# Tuning an antibody against a bacterial ferredoxin

The target is the ferredoxin subunit of a naphthalene 1,2-dioxygenase system from Alphaproteobacteria, and the binder is an antibody Fv.

Target sequence: MRIPLAQLPANGTHIVECDGRRVLLCRSQKGIHAIAEMCPHQKLSLDGGRVRGDFIMCPHHGARFNLEDGRSLSPLTTNGLTLYPVRIDGDMIEVDC

Starting design: VH: QVQLVQSGAEVKKPGSSVKVSCKASGGTFGDSPVSWVRQAPGQGLEWMGWIVATSGKTNYAQKFQGRVIITADESSNTAYMELNSLKSEDTAVYYCAKSMVFYGPRGRPVDGGILEIWGQGTMVTVSS VL: DIVLTQTPLSLPVSLGDQASISCRSSQSVVDSNGRTRLHWYLQKPGQSPKLLIYKASKRASGVPDRFSGSGSGTDFTLKISRVEAEDLGVYFCSQSLYDDSSTFGAGTKLELK

Backbone model:
């Protein structure tokens, strides 16, 4: 799965489909991350969630997750994010689903 | 775009050693494994081993254990493959290749076996 | 070691033909995360190998969409929908399941009839 880096704004998110899965790309100050789109808390989309530093906050109920390792950072859920490996190849993002 | 440039062809006698260099230009090796693969004339490809230049970590194919030494100089963006105790069957083109790397949790590299960028090859001829 | 068996070893074609090359591994090349560690390379005459397909089905940058890879577990196929002159050469499959024991198939030579 490949997508131009320009389609992912700073501190933003972008949904892609990768091998039949919906994956959310997240751009933080620390880099590019790929996670499962659905929030572990309530199974609602994390798209449009607040991306800061090294975490994303779910836009629906405010559950926070660490983007580096997927860990939950709030008491709303103990389940973490599913992470997918990424690479940056020139001006393209590639996700390993 | 990174390019891999290898040292020139060599003619060696049996029992000697050869050291082939592989320099990255237009970028660095980074955390990517650099593999060495050889191809005897008219034959297929044979993986020899790899190095990660930033850590110095190596792995060698069992066939070459004890005969091959793979090193890297991170400051010069150059990897090296030294093959000792040469025999006529070691006559081959030797390639270096930089792996495609994906980064998983905590930014750790995953999957270093996809050989994305290849050097031009170095012919090593072993003859008496 | 994981042995990769390619068939056929030689594949004569006419330009415009569909071509199909098989690679069978002696054991599964799917890792513990479900990712298939099988890749395809093309070596044109007098050139270094070039990556075509990685992880069974993913095209490398710049590879035309007439190339497709498929398969799972132990049985893999590379297809070329319409062979062009630039596609002639030797095709190798490779596996990278373990980081100390990568192997290649013997190659399949795609050549004109």
């Amino acid at each position: 799965m490949r997508i131009p880096l320009a389609q992912l704004p700073a501190n933003g998110t972008h949904i892609v489909e990768c091998d039949g899965r919906r994956v959310l790309l997240c751009r933080s100050q620390k880099g590019i991350h790929a996670i499962a789109e659905m929030c572990p808390h309530q199974k609602l989309s994390l798209d449009g969630g607040r991306v800061r530093g090294d975490f994303i906050m779910c836009p629906h109920h405010g559950a926070r997750f660490n983007l580096e390792d997927g860990r939950s950072l709030s008491p709303l859920t103990t389940n973490g994010l599913t992470l997918y490996p990424v690479r940056i190849d020139g001006d393209m993002i590639e996700v390993d689903c | 775009q990174v390019q891999l440039v290898q040292s020139g062809a060599e003619v060696k006698k049996p029992g000697s050693s050869v050291k082939v260099s592989c320099k990255a230009s237009g970028g660095t090796f980074g955390d990517s494994p650099v593999s060495w693969v050889r191809q005897a004339p008219g034959q297929g490809l044979e993986w020899m081993g790899w190095i990660v230049a930033t850590s110095g970590k190596t792995n060698y194919a069992q066939k070459f254990q004890g005969r091959v030494i793979i090193t890297a100089d991170e400051s010069s963006n150059t990897a090296y493959m030294e093959l000792n105790s040469l025999k006529s069957e070691d006559t081959a083109v030797y390639y270096c290749a930089k792996s495609m790397v994906f980064y998983g949790p905590r930014g750790r590299p995953v999957d270093g076996g996809i050989l994305e960028i290849w050097g031009q090859g170095t012919m090593v001829t072993v003859s008496s | 070691d994981i042995v990769l068996t390619q068939t056929p070893l030689s594949l004569p074609v006419s330009l415009g033909d569909q071509a199909s090359i098989s690679c069978r591994s002696s054991q599964s090349v799917v890792d513990s995360n479900g990712r298939t560690r099988l890749h395809w390379y093309l070596q044109k005459p007098g050139q270094s190998p070039k990556l075509l397909i990685y992880k069974a089905s993913k095209r490398a940058s710049g590879v035309p969409d007439r190339f497709s890879g498929s398969g799972s577990g132990t049985d893999f196929t590379l297809k070329i929908s319409r062979v062009e002159a630039e596609d002639l050469g030797v095709y190798f499959c490779s596996q990278s399941l373990y980081d100390d024991s990568s192997t290649f198939g013997a190659g399949t030579k795609l050549e004109l009839k």

Every structure and every effect on binding here is a computational prediction, not a measurement. Heavy- and light-chain residues carry the prefixes H: and L:, and target residues carry none. Numbering runs sequentially along each chain rather than following an antibody scheme.

The starting design lays its CDR-H3 loop against a target strand and the neighbouring loops. H:F102 rests on P85, V86, R87, E94 and D96, while H:M100 lies against R87, H:P105 against L83 and H:V110 against P85. Backbone hydrogen bonds join H:Y103 to V86 and H:R106 to E68, and H:E116 forms a salt bridge with R87.

The light chain faces acidic residues. L:R35 and L:K55 pair with D96, L:K58 pairs with D19, and L:Y54 hydrogen-bonds to E94. Each mutant is built on the current lead, the best design so far, and compared with it.

## 1. H:S99→E

This swap puts glutamate in place of a CDR-H3 serine that has no stable contact with the target. The mutant outperforms the starting design in silico and becomes the current lead.

H:E99 makes no lasting contact either. Elsewhere, L:K58 gains a salt bridge to D96 as L:R35 loses one, so the benefit may be indirect.

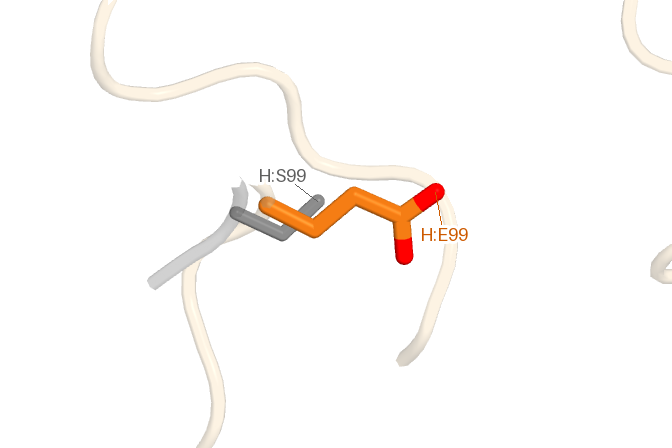
H:S99→E, with no target residue near enough to draw; close-ups show the old side chain in gray, the new in orange and target residues in blue. In every panel, a dashed line is a polar contact in that particular model; some don't hold up in repeat predictions, and the text doesn't count them.

## 2. H:F102→K

Lysine replaces the ring that spans P85, V86, R87, E94 and D96. In silico, the mutant underperforms by a wide margin.

No reliable binding arrangement emerges. Lysine might seem a good partner for the nearby acids, but it probably cannot cover proline and valine as a flat, nonpolar ring does.

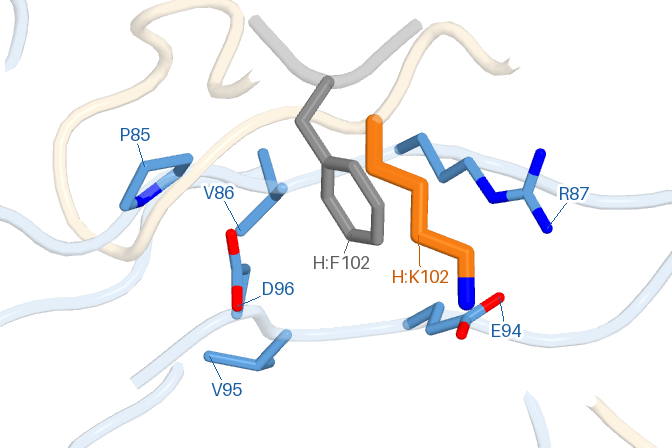
H:F102→K, overlaid on the earlier pose, with target P85, V86, R87, E94, V95 and D96.

## 3. H:R106→K/H:E116→D

Both swaps preserve charge. In the current lead, H:R106 bonds to the E68 backbone, forms a salt bridge with D69 and sits near the like-charged R71, while H:E116 pairs with R87. The combination underperforms heavily in silico.

The antibody cannot be placed with confidence. Salt bridges depend on reach and geometry as well as charge, so the shorter replacements may fit poorly, though either swap could be responsible.

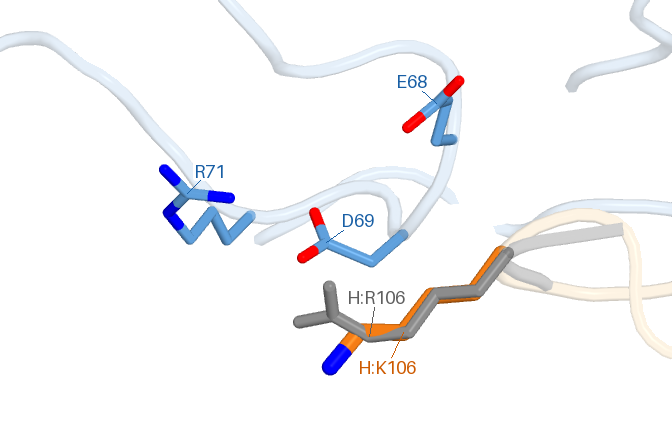
The H:R106→K swap beside target E68, D69 and R71.

## 4. H:E116→R

Here the glutamate paired with R87 has its charge reversed. This mutant greatly underperforms the current lead in silico.

Its position on the target is uncertain. The likely cause is that attraction to R87 has turned into repulsion between arginines.

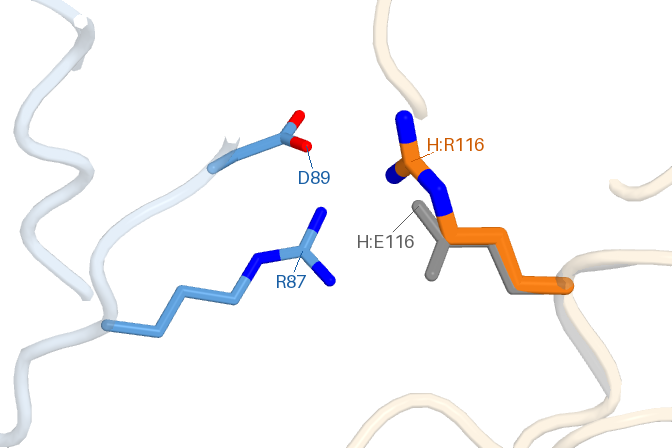
H:E116→R, overlaid on the earlier pose, near target R87 and D89.

## 5. H:G112→L/L:Y98→N

Neither the CDR-H3 glycine nor the CDR-L3 tyrosine touches the target consistently. Together, the swaps outperform the current lead in silico, and both are carried forward.

H:L112 just grazes D96, and L:N98 makes no stable contact. L:R35 settles against D96 and recovers its salt bridge, L:K58 gives up its own to that residue, and the acidic H:D111 no longer sits close to it. A better charge arrangement around D96 may explain the gain, but neither swap can be credited alone.

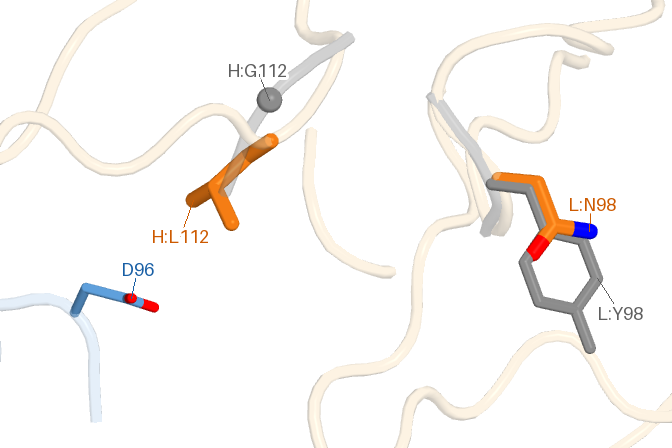
H:G112→L/L:Y98→N with target D96, the old binder overlaid on the new pose.

## 6. L:K55→W

Tryptophan takes the place of a CDR-L2 lysine that forms a salt bridge with D96. The result underperforms sharply in silico.

The prediction offers no dependable complex. A bulky, neutral ring cannot supply the missing charge and may also crowd this edge of the interface.

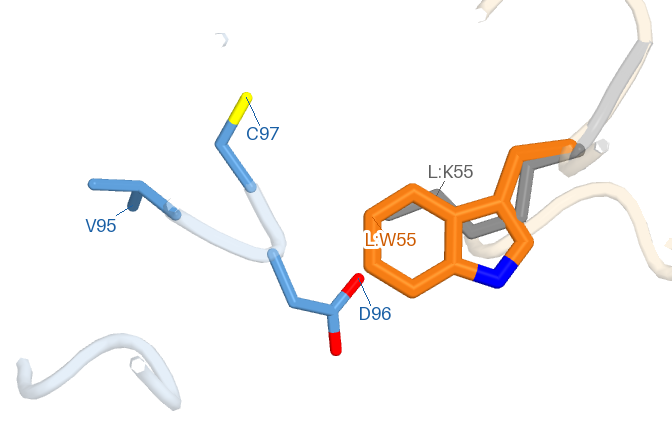
L:K55→W, overlaid on the earlier pose, beside target V95, D96 and C97.

## 7. L:N33→K

This swap adds a positive charge in CDR-L1, where the asparagine has no regular target partner. The mutant roughly ties the current lead in silico and is not kept.

The lysine finds no partner either, suggesting that extra positive charge does little unless it reaches an acid.

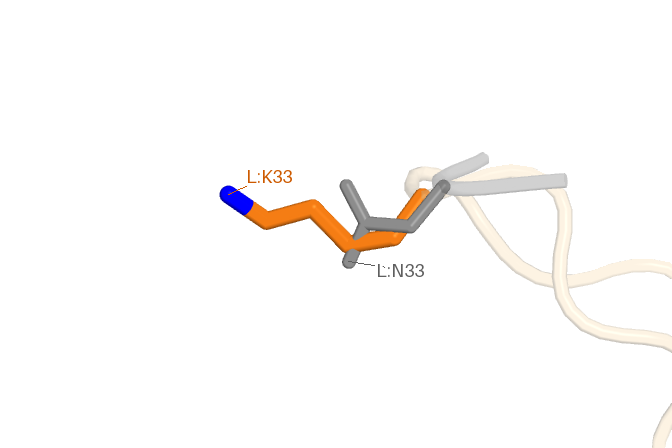
L:N33→K, with no target residue close enough to draw.

## 8. H:F102→R

Arginine replaces the phenylalanine, which in the current lead touches V95 as well as P85, V86, R87, E94 and D96. In silico, the mutant underperforms severely.

No convincing placement is found. Arginine has a flat end that can stack, but that end is charged, and flatness alone appears insufficient here.

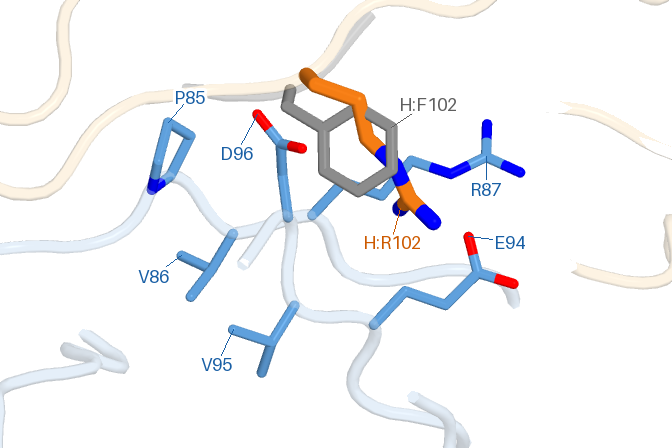
H:F102→R, overlaid on the earlier pose, among target P85, V86, R87, E94, V95 and D96.

## 9. H:F102→V/H:Y103→I

Two aromatics become branched aliphatic residues. H:F102 covers the patch around P85 and V86, and H:Y103 bonds to V86 through its backbone. The pair underperforms by a large margin in silico.

The complex is too uncertain to read contacts from. Valine may be too small to cover the patch, or the branched residues may distort the loop; the two swaps' effects cannot be separated.

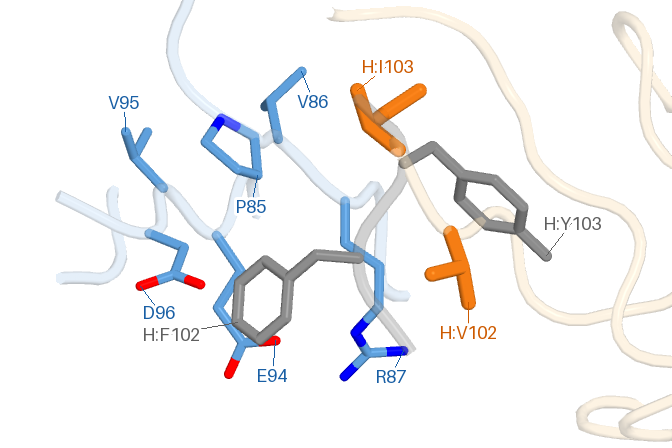
H:F102→V/H:Y103→I with target P85, V86, R87, E94, V95 and D96.

## 10. H:M100→Y/L:K58→M

These swaps alter the methionine lying against R87 and the lysine paired with D19. The mutant strongly underperforms the current lead in silico.

It adopts no well-defined position on the target. Methionine cannot form the salt bridge to D19, and tyrosine is bulkier and stiffer than the residue it replaces, so both changes could contribute.

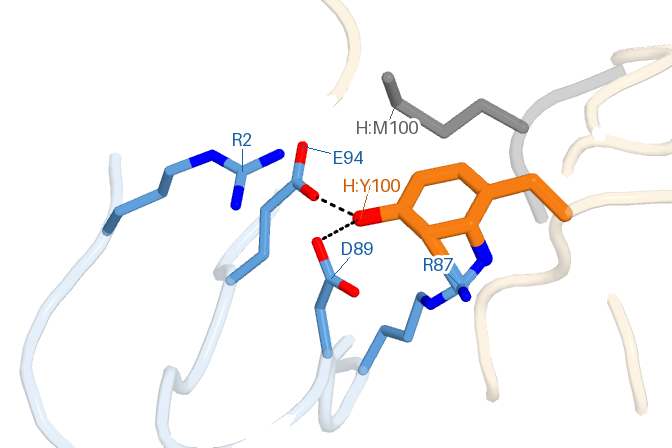
The H:M100→Y swap near target R2, R87, D89 and E94.

## 11. H:A53→P/H:R106→G

H:A53, in CDR-H2, has no persistent target contact, while H:R106 bonds to the E68 backbone and leans on D69. This mutant underperforms in silico.

H:P53 makes no stable contact, and H:G106 keeps the backbone bond but loses the contact with D69. That loss or a floppier loop could explain the drop, although the proline may play a part.

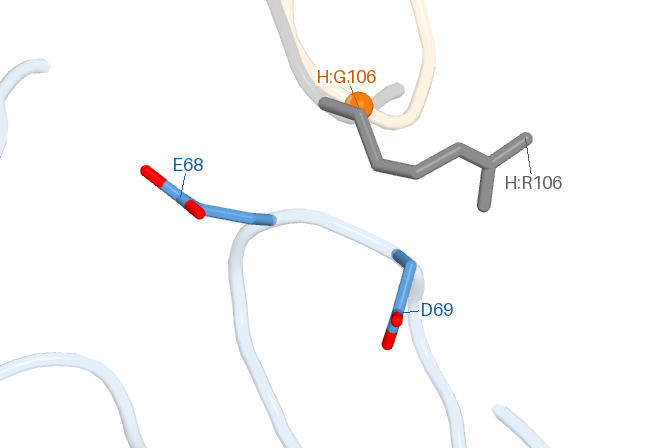
The H:R106→G swap beside target E68 and D69.

## 12. H:D111→Y

Tyrosine replaces a CDR-H3 aspartate that has no consistent target contact in the current lead. The mutant outperforms that design in silico and takes over as the current lead.

H:Y111 has no steady partner either, so contacts do not explain the gain. Removing a negative charge may help against this acidic surface, or the ring may support the loop's shape.

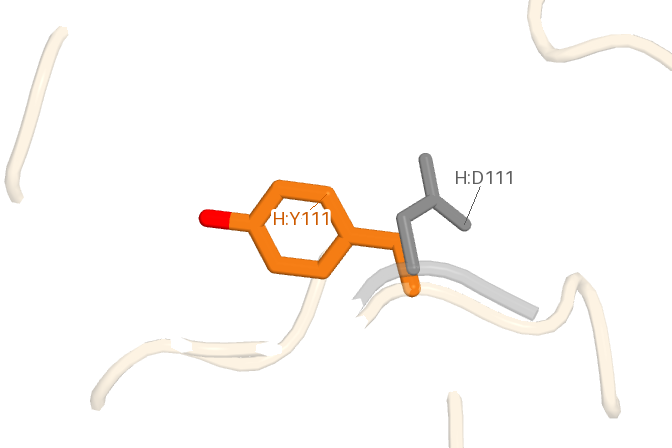
H:D111→Y, with no target residue near enough to show.

## 13. H:F102→D

A small acid stands in for the ring resting on P85, V86, R87, E94 and D96. The mutant underperforms drastically in silico.

No trustworthy arrangement results. Aspartate presumably gives up the broad nonpolar contact while bringing negative charge toward E94 and D96.

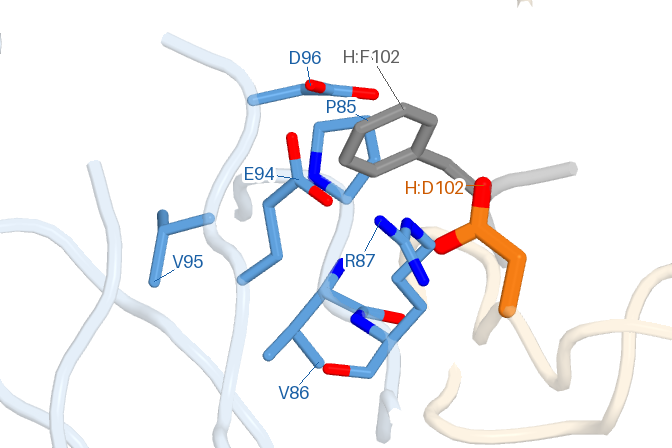
H:F102→D with target P85, V86, R87, E94, V95 and D96.

## 14. H:V101→D/H:R106→K

H:V101 only brushes R87, whereas H:R106 bonds to the E68 backbone and, in the current lead, forms a salt bridge with D69. In silico, the double swap underperforms by a long way.

H:D101 lightly touches V86 and R87 without forming a salt bridge. H:K106 keeps the backbone bond and still rests on D69, but the charge pairing is gone. Both mutants carrying this lysine fare poorly, which hints that arginine fits better, though neither tests it alone.

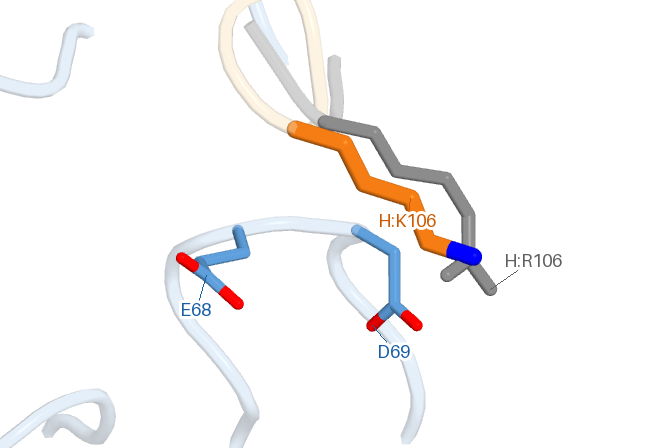
The H:R106→K swap next to target E68 and D69.

## 15. H:M100→Y

The methionine against R87 becomes tyrosine, this time with L:K58 intact. On its own, the swap underperforms in silico.

H:Y100 still lies against R87 and now touches and hydrogen-bonds to E94, while the H:V101 backbone gains a bond to R87. These added contacts do not explain the decline; perhaps the rigid ring strains the fit. The steeper drop in mutant 10 suggests that losing L:K58 also costs something, although that mutant has a different parent.

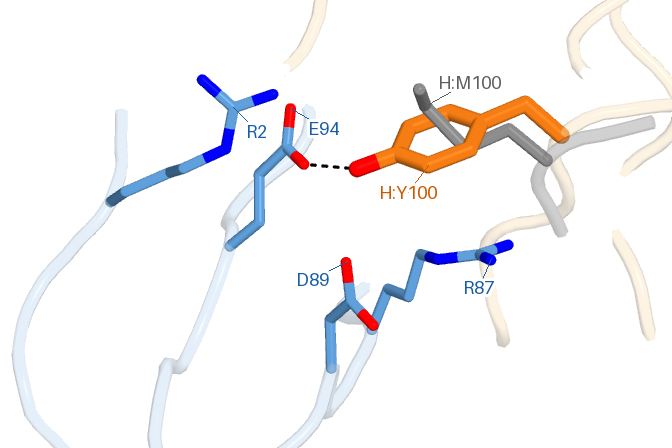
H:M100→Y with target R2, R87, D89 and E94.

## The final design

The best design is mutant 12, which carries H:S99→E/H:D111→Y/H:G112→L/L:Y98→N. It far outperforms the starting design in silico, and its interface is predicted with moderate confidence.

Final sequence: VH: QVQLVQSGAEVKKPGSSVKVSCKASGGTFGDSPVSWVRQAPGQGLEWMGWIVATSGKTNYAQKFQGRVIITADESSNTAYMELNSLKSEDTAVYYCAKEMVFYGPRGRPVYLGILEIWGQGTMVTVSS VL: DIVLTQTPLSLPVSLGDQASISCRSSQSVVDSNGRTRLHWYLQKPGQSPKLLIYKASKRASGVPDRFSGSGSGTDFTLKISRVEAEDLGVYFCSQSLNDDSSTFGAGTKLELK

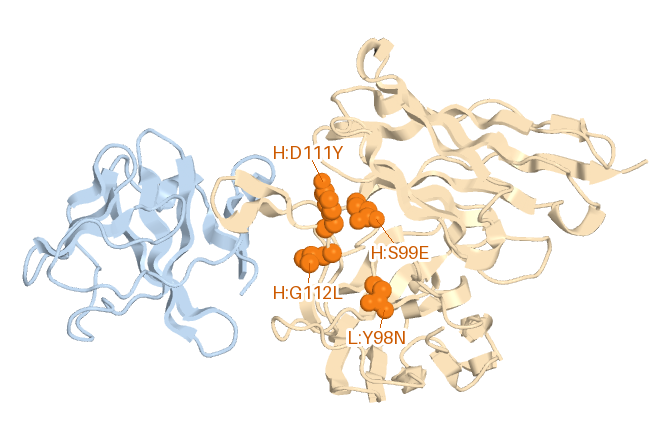
The final complex, with the target in pale blue, the binder in pale orange and side chains that differ from the start as orange spheres.

## What this target wants

The predictions favor a broad, nonpolar ring at H:102, over the patch around P85 and V86. Every charged replacement for phenylalanine is heavily penalized, as is valine when combined with H:Y103→I. Nearby, flexible methionine is preferred to tyrosine at H:100. The final design also retains nonpolar contacts from H:P105 and H:V110 and the backbone bonds to V86 and E68.

Around that core, the predictions favor matched charges: glutamate at H:116 for R87, and lysine at L:55 for D96. Arginine at H:106 for D69 and lysine at L:58 for D19 also look worth keeping, though that evidence comes from paired swaps. L:R35 and L:Y54 engage D96 and E94 but are untested.

The predicted gains come from positions with little direct contact, mostly on the flanks of CDR-H3. That makes those flanks the more promising place to explore, while avoiding charge at the aromatic anchor, broken salt bridges and the assumption that a same-charge swap is harmless.